# Designing a minibinder against a TfoX N-terminal domain protein

The target is a TfoX N-terminal domain-containing protein from Pseudomonadota. Its site consists mostly of strands and loops, where aromatic and methionine side chains lie beside polar and charged ones.

Target sequence: MAFVRGLHVRAMFGGYSVYQDDHIFAIIVKDALYLKSDAVVQCDFDEKCLQPFTYVAQGKSVTMQYFEAPPEVFEEPDSMRTWVEKALGASIRQSSHSPNKALKRDAAKSRRAP

Starting binder, 70 residues: QNILRRFARLPSKEDLLRAFRRYVREHVPDPELREQAFSFEDFAADQYDPEGIRIMLSARVEELERRLRQ

Predicted starting complex, target first:
Amino acid sequence: MAFVRGLHVRAMFGGYSVYQDDHIFAIIVKDALYLKSDAVVQCDFDEKCLQPFTYVAQGKSVTMQYFEAPPEVFEEPDSMRTWVEKALGASIRQSSHSPNKALKRDAAKSRRAP
Amino acid sequence: QNILRRFARLPSKEDLLRAFRRYVREHVPDPELREQAFSFEDFAADQYDPEGIRIMLSARVEELERRLRQ
Repeated sequence: MAFVRGLHVRAMFGGYSVYQDDHIFAIIVKDALYLKSDAVVQCDFDEKCLQPFTYVAQGKSVTMQYFEAPPEVFEEPDSMRTWVEKALGASIRQSSHSPNKALKRDAAKSRRAP
Repeated sequence: QNILRRFARLPSKEDLLRAFRRYVREHVPDPELREQAFSFEDFAADQYDPEGIRIMLSARVEELERRLRQ
């Protein structure tokens, strides 16, 4: 993913989260890459029968909006770019429609945070 | 710990995320564990349903407390 500017990876419990700047767009769990999806790009994931990541805890399942990356992304840089761009788009669109729209976190980040 | 009962009463995504972040600040001193908890919070925030968020954050608190107990 050298073409992603502002790319960084953070550990999280059970795996890793992948960011562009402030936007999480992918996770890595058990050596599998999952990419963020939304209503705009979901059909592309469905066409390849890619499965969603399901978080299981306390006997319950929570299906997340992260779907398996198709295997060709690991062999073909153009495919990786295409699918990462889909995931970034989904991440950015979701930030625009955030339910927490009253807070202007983009302008005030880092000074008062953890 | 009673943090899990507090999570059960919180009605919104924002309240759950805020309570989780506060819990981490107050009870998790290890910088590595804190970083992992905040990254997990970002992941969990993509959930639309507050109940899904509640399940994920509650399970994470249980894991954190288990590790802190050791």

Binder helix 3 lies across target Met12, Phe13, Tyr55 and Met64, with acidic side chains reaching target Arg10 and Lys36. The following loop and helix 4 extend the interface. Every structure and binding effect here comes from a model that predicts complexes and rates their interfaces, not from measurement. Each variant is built from, and compared with, the best design so far, called the reference.

## 1. L33M

What happens when binder Leu33, in helix 3, becomes methionine?

Result: The variant is about level by the score, and the reference stays. Both side chains only graze target Phe13, so exchanging one hydrophobic group for another probably changes little.

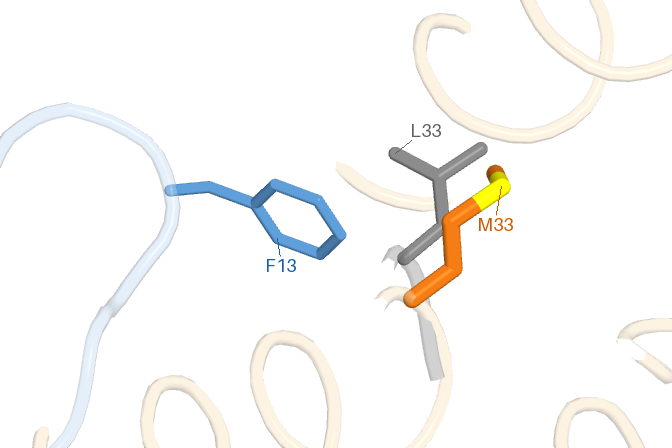
L33M beside target Phe13, with the old side chain gray, the new one orange and the target blue. Only one of the repeated predictions is pictured each time, with dashes for its possible hydrogen bonds; a bond that most other predictions lack is treated as absent in the text.

## 2. Q36F

How does an aromatic ring fare in place of binder Gln36, in helix 3?

Result: It comes out behind in the prediction and is dropped. Glutamine rests against target Ala11, Met12 and Phe13. With phenylalanine, the binder cannot be placed reliably. The ring may be too bulky, but there are no dependable contacts to confirm this.

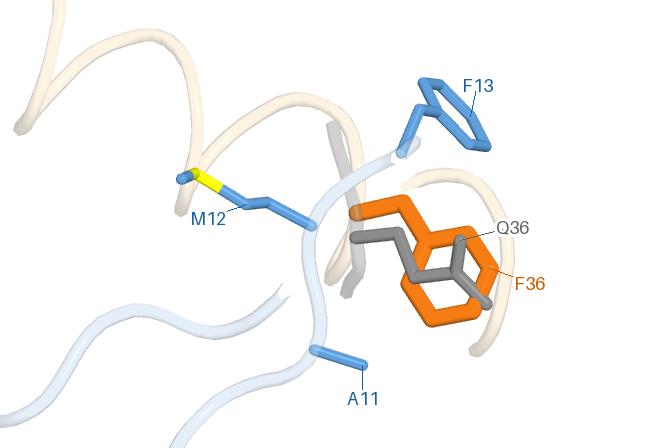
Q36F with target Ala11, Met12 and Phe13.

## 3. Q47A

What follows from trimming binder Gln47, in the loop after helix 3, to alanine?

Result: The variant is superior by the score and becomes the reference. Glutamine touches target Val62 and Met64 and hydrogen-bonds to the backbone of target Thr63. Alanine keeps only the Met64 contact.

Elsewhere, binder Asp42 gains target Ile24, binder Phe43 gains target Tyr55, and binder Asp46 forms a backbone hydrogen bond with target Gln65, although binder Ile55 loses target Val62. The smaller residue may let helix 3 settle more closely.

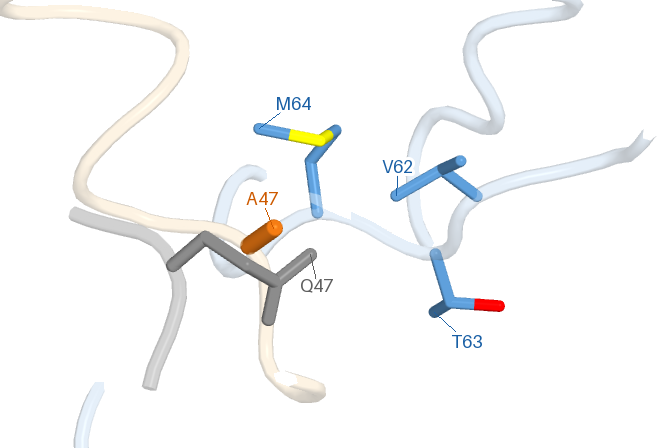
Q47A with target Val62, Thr63 and Met64.

## 4. E26R and E35R

What if binder Glu26 in helix 2 and Glu35 in helix 3 both become arginine?

Result: The prediction hardly moves, and neither substitution is kept. Position 26 has no lasting target contact either way. Binder Arg35 loses glutamate's salt bridge to target Arg10, suggesting that this bridge is dispensable.

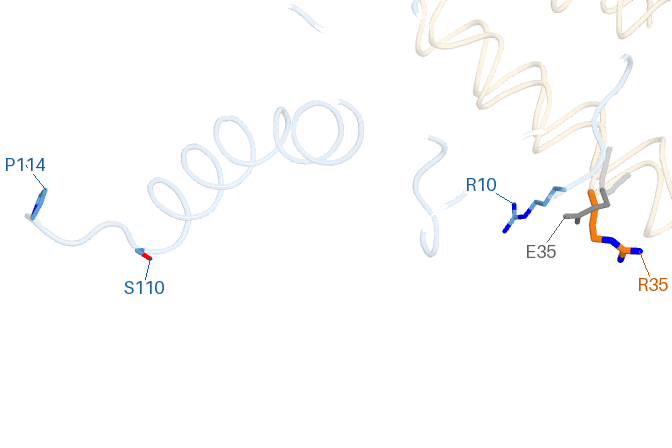
E35R with target Arg10, Ser110 and Pro114.

## 5. F40L and A59Q

How does the binder respond to leucine for Phe40 in helix 3, with glutamine for Ala59 in helix 4?

Result: This pair is inferior by the score and is discarded. Binder Leu40 keeps target Phe13 but trades target Tyr55 for Met12. Position 59 moves from target Gln58 to a hydrogen bond with target Tyr55, which also loses its contact with binder Phe43. Reduced aromatic packing is a plausible cause, though the two effects cannot be separated.

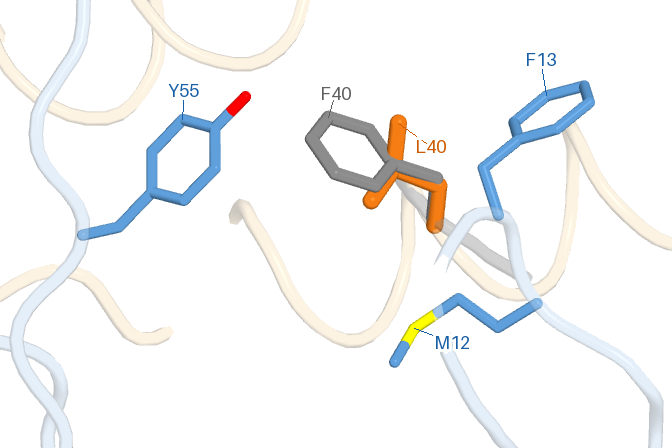
F40L with target Met12, Phe13 and Tyr55.

## 6. I55Q

Does it matter if binder Ile55, in helix 4, becomes polar glutamine?

Result: The two roughly tie in the prediction, so isoleucine stays. It touches target Ala57 and Lys60, whereas glutamine touches only Lys60. A hydrophobic side chain appears optional here.

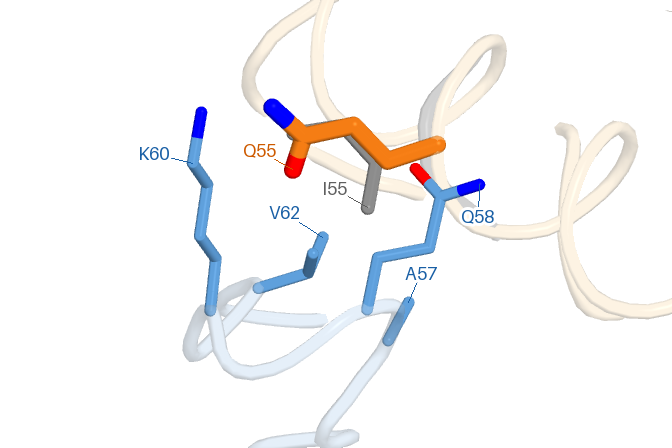
I55Q with target Ala57, Gln58, Lys60 and Val62.

## 7. S39Y and R60T

What comes of tyrosine for binder Ser39 in helix 3, with threonine for binder Arg60 in helix 4?

Result: By the score there is little difference, and the reference stands. Tyrosine gives up serine's hydrogen bond to target Ser17 and contact with target Met12, but hydrogen-bonds to target Arg10 and meets target Tyr19. Threonine keeps target Phe13 while losing arginine's hydrogen bond to target Tyr55. Gains and losses may cancel.

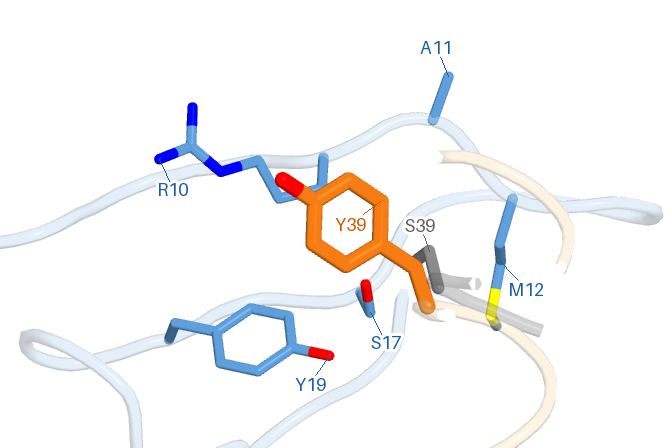
S39Y with target Arg10, Met12, Ser17 and Tyr19.

## 8. S39H and R60V

And if the same positions take histidine and valine?

Result: This combination comes out ahead in the prediction, and both substitutions carry forward. Binder His39 lies against target Arg10 and Tyr19, and hydrogen-bonds to the backbone of target Ala11 instead of to Ser17. Binder Val60 keeps target Phe13 without the bond to target Tyr55. Binder Phe40 also gains target Met12, and binder Glu63 gains target Phe13.

Histidine may fit better than tyrosine, or nonpolar valine may suit the phenyl ring better than threonine. Neither is tested alone.

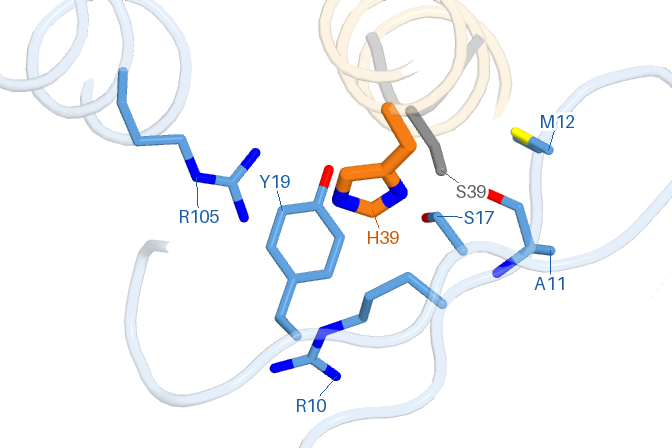
S39H with target Arg10, Ala11, Ser17 and Tyr19.

## 9. R21Q and G52F

What happens with glutamine for binder Arg21 in helix 2 and phenylalanine for binder Gly52 in helix 4?

Result: The variant falls behind in the prediction and is set aside. Glutamine removes a positive charge near target Lys104, and phenylalanine rests on target Val62, which glycine only brushes. However, binder Asp42 loses target Ile24, and binder Asp46 loses its backbone bond to target Gln65. The ring might displace its neighbours, but new contacts with target Arg111 also appear, leaving the cause uncertain.

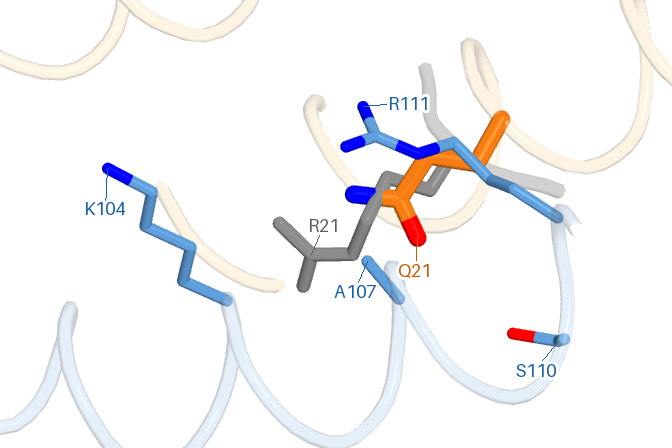
R21Q with target Lys104, Ala107 and Arg111.

## 10. L33M and L64I

How does methionine at binder position 33 fare alongside isoleucine for binder Leu64, in helix 4?

Result: Superior by the score, this variant becomes the reference. Both positions touch target Phe13 before and after. Binder His39 gains target Met12, and binder Glu14 hydrogen-bonds to target Asn100. Since L33M alone is neutral in the starting design, L64I or the combination may improve the fit around target Phe13.

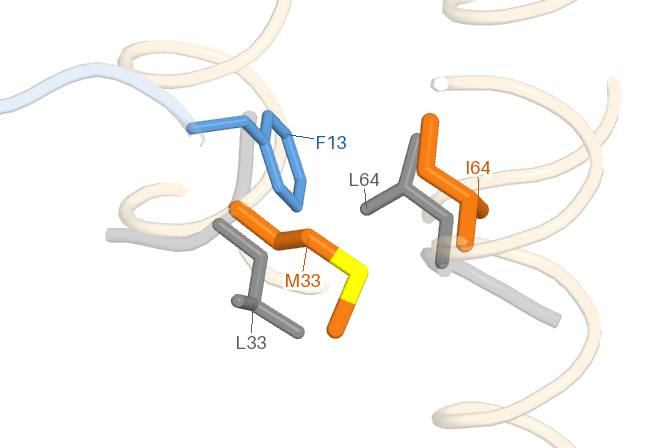
L64I and L33M with target Phe13.

## 11. A47M and G52V

What if binder Ala47 in the loop becomes methionine and binder Gly52 becomes valine?

Result: The pair lands far behind in the prediction and is not kept. Methionine still touches target Met64 and valine now rests on target Val62, but the binder shifts, and its His39 and Asp42 lose packing against target Tyr19. Together with variants 3 and 9, this suggests limited room around positions 47 and 52.

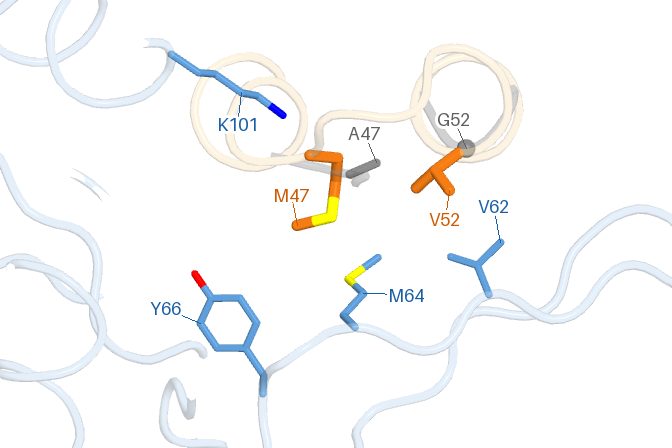
A47M and G52V with target Val62, Met64 and Tyr66, the old binder overlaid on the new pose.

## 12. Y48P

What does proline do in place of binder Tyr48, in the same loop?

Result: It comes out ahead in the prediction and joins the reference. Tyrosine contacts target Thr63, Met64 and Gln65, while proline only skims target Val62 and Thr63. Other contacts disappear too, so the contacts do not explain the gain. Proline restricts the backbone and might hold the loop in a suitable shape.

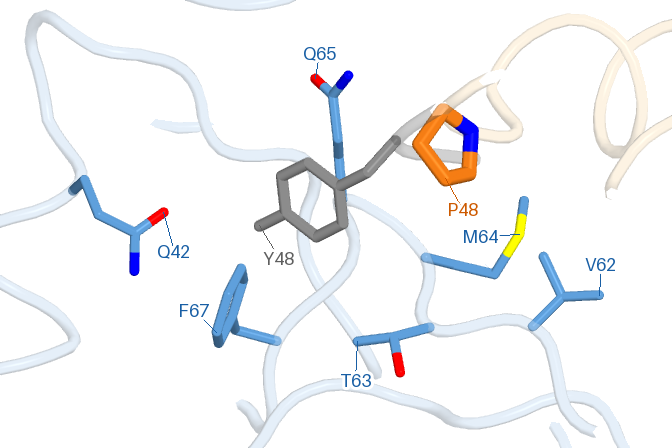
Y48P with target Val62, Thr63, Met64 and Gln65.

## 13. M33I and D46Y

How do isoleucine for binder Met33 and tyrosine for binder Asp46, both in helix 3, compare with the reference?

Result: They are far inferior by the score and are dropped. Isoleucine retains target Phe13. Tyrosine touches target Ile24, Lys36 and Gln94, but forfeits aspartate's salt bridge to target Lys36 and hydrogen bonds to target Tyr66 and Gln94. Losing that network is the likelier cause, although M33I may contribute.

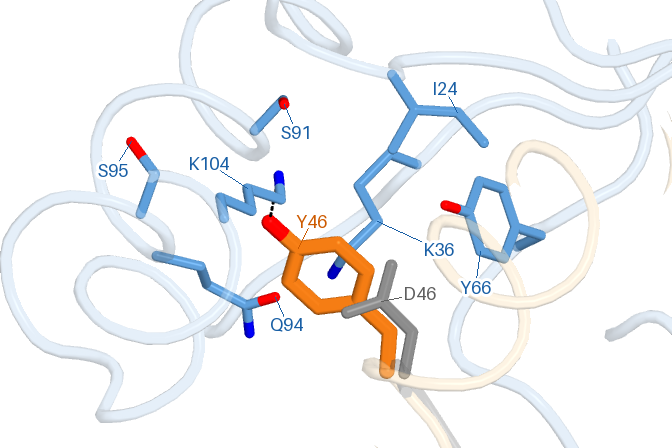
D46Y with target Ile24, Lys36, Tyr66 and Gln94.

## 14. F40Q

What is the effect of glutamine in place of binder Phe40?

Result: The prediction puts it far behind, and phenylalanine stays. Glutamine keeps target Met12 and Phe13 and adds a hydrogen bond to the latter's backbone, but loses target Tyr55, as leucine does in variant 5. An amide apparently cannot replace a ring spanning this hydrophobic patch.

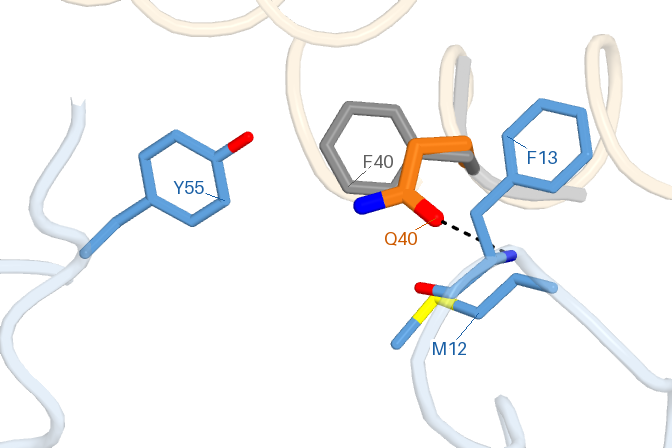
F40Q with target Met12, Phe13 and Tyr55.

## 15. D46E and M56W

What follows when binder Asp46 becomes glutamate and binder Met56, in helix 4, becomes tryptophan?

Result: By the score the variant is greatly inferior, so the reference holds. Glutamate keeps the bonds to target Lys36 and Tyr66 but loses target Gln94. Tryptophan retains target Tyr55, Val62 and Met64 and adds target Phe53. Meanwhile, binder His39 loses packing against target Met12 and Tyr19. Either larger side chain could be unseating helix 3.

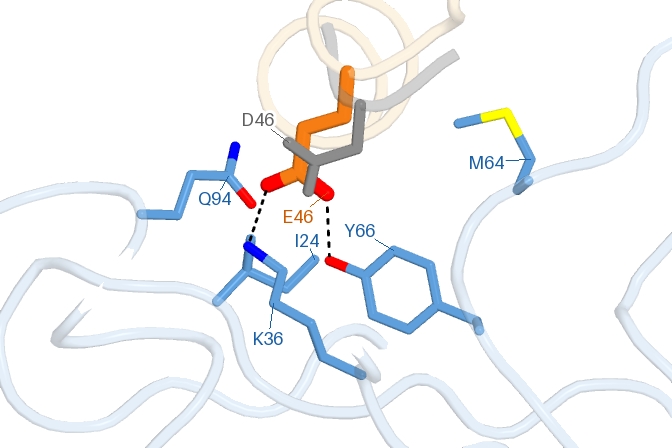
D46E with target Lys36, Tyr66 and Gln94.

## 16. E62D

What does shortening binder Glu62, in helix 4, to aspartate do?

Result: The prediction is essentially even, and glutamate stays. Both acids hydrogen-bond to target Gln58, so either length seems adequate. A new salt bridge between binder Asp42 and target Lys104 brings no evident advantage.

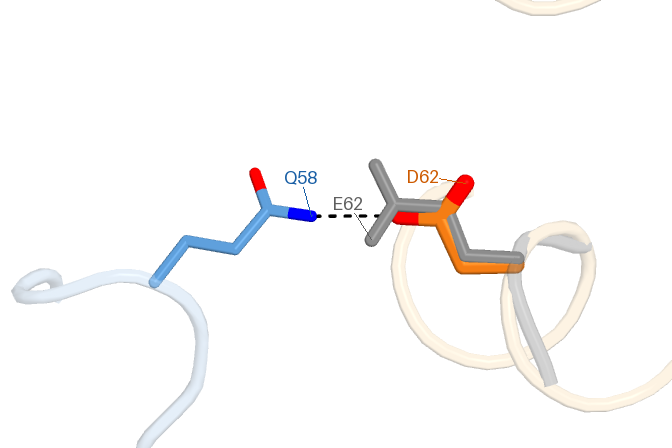
E62D with target Gln58.

## What the predictions favor

The best design is variant 12, carrying L33M, S39H, Q47A, Y48P, R60V and L64I. It comes out far ahead of the start, with a confidently predicted interface.

Final binder: QNILRRFARLPSKEDLLRAFRRYVREHVPDPEMREQAFHFEDFAADAPDPEGIRIMLSAVVEEIERRLRQ

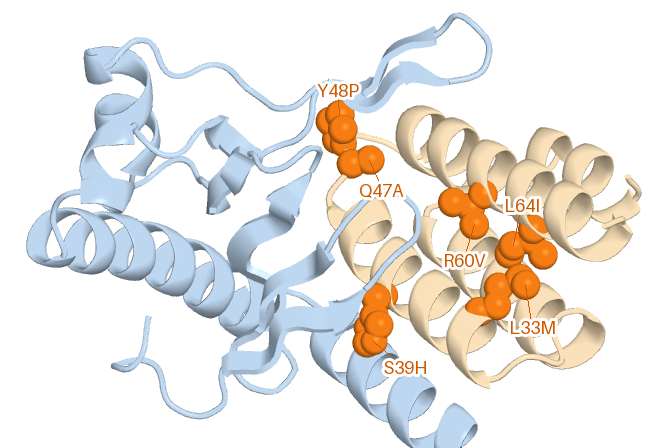
The final complex, with the target pale blue, the binder pale orange and side chains that differ from the start as orange spheres.

The predictions favor a hydrophobic centre. Binder Phe40 spans target Met12, Phe13 and Tyr55, and appears to need its ring. Binder Phe43, never substituted, reaches target Met12, Ile27, Phe53, Met64 and Tyr66, while binder Met56 covers target Tyr55, Val62 and Met64. Nonpolar binder Met33, Val60 and Ile64 gather around target Phe13.

Around this centre, they favor well-fitted polar residues: binder Asp46 against target Lys36, Tyr66 and Gln94, binder His39 against target Arg10 and Tyr19, and binder Gln36 against target Ala11 to Phe13. The binder loop does best with compact Ala47 and rigid Pro48, while binder positions 26, 35, 55 and 62 tolerate the substitutions tried.

They disfavor phenylalanine at binder position 36 and glutamine at 40. Paired substitutions also caution against replacing binder Asp46 or enlarging positions 47, 52 and 56. At this site, the predictions favor side chains that preserve the seating of helix 3 over bulkier ones that simply touch more of the target.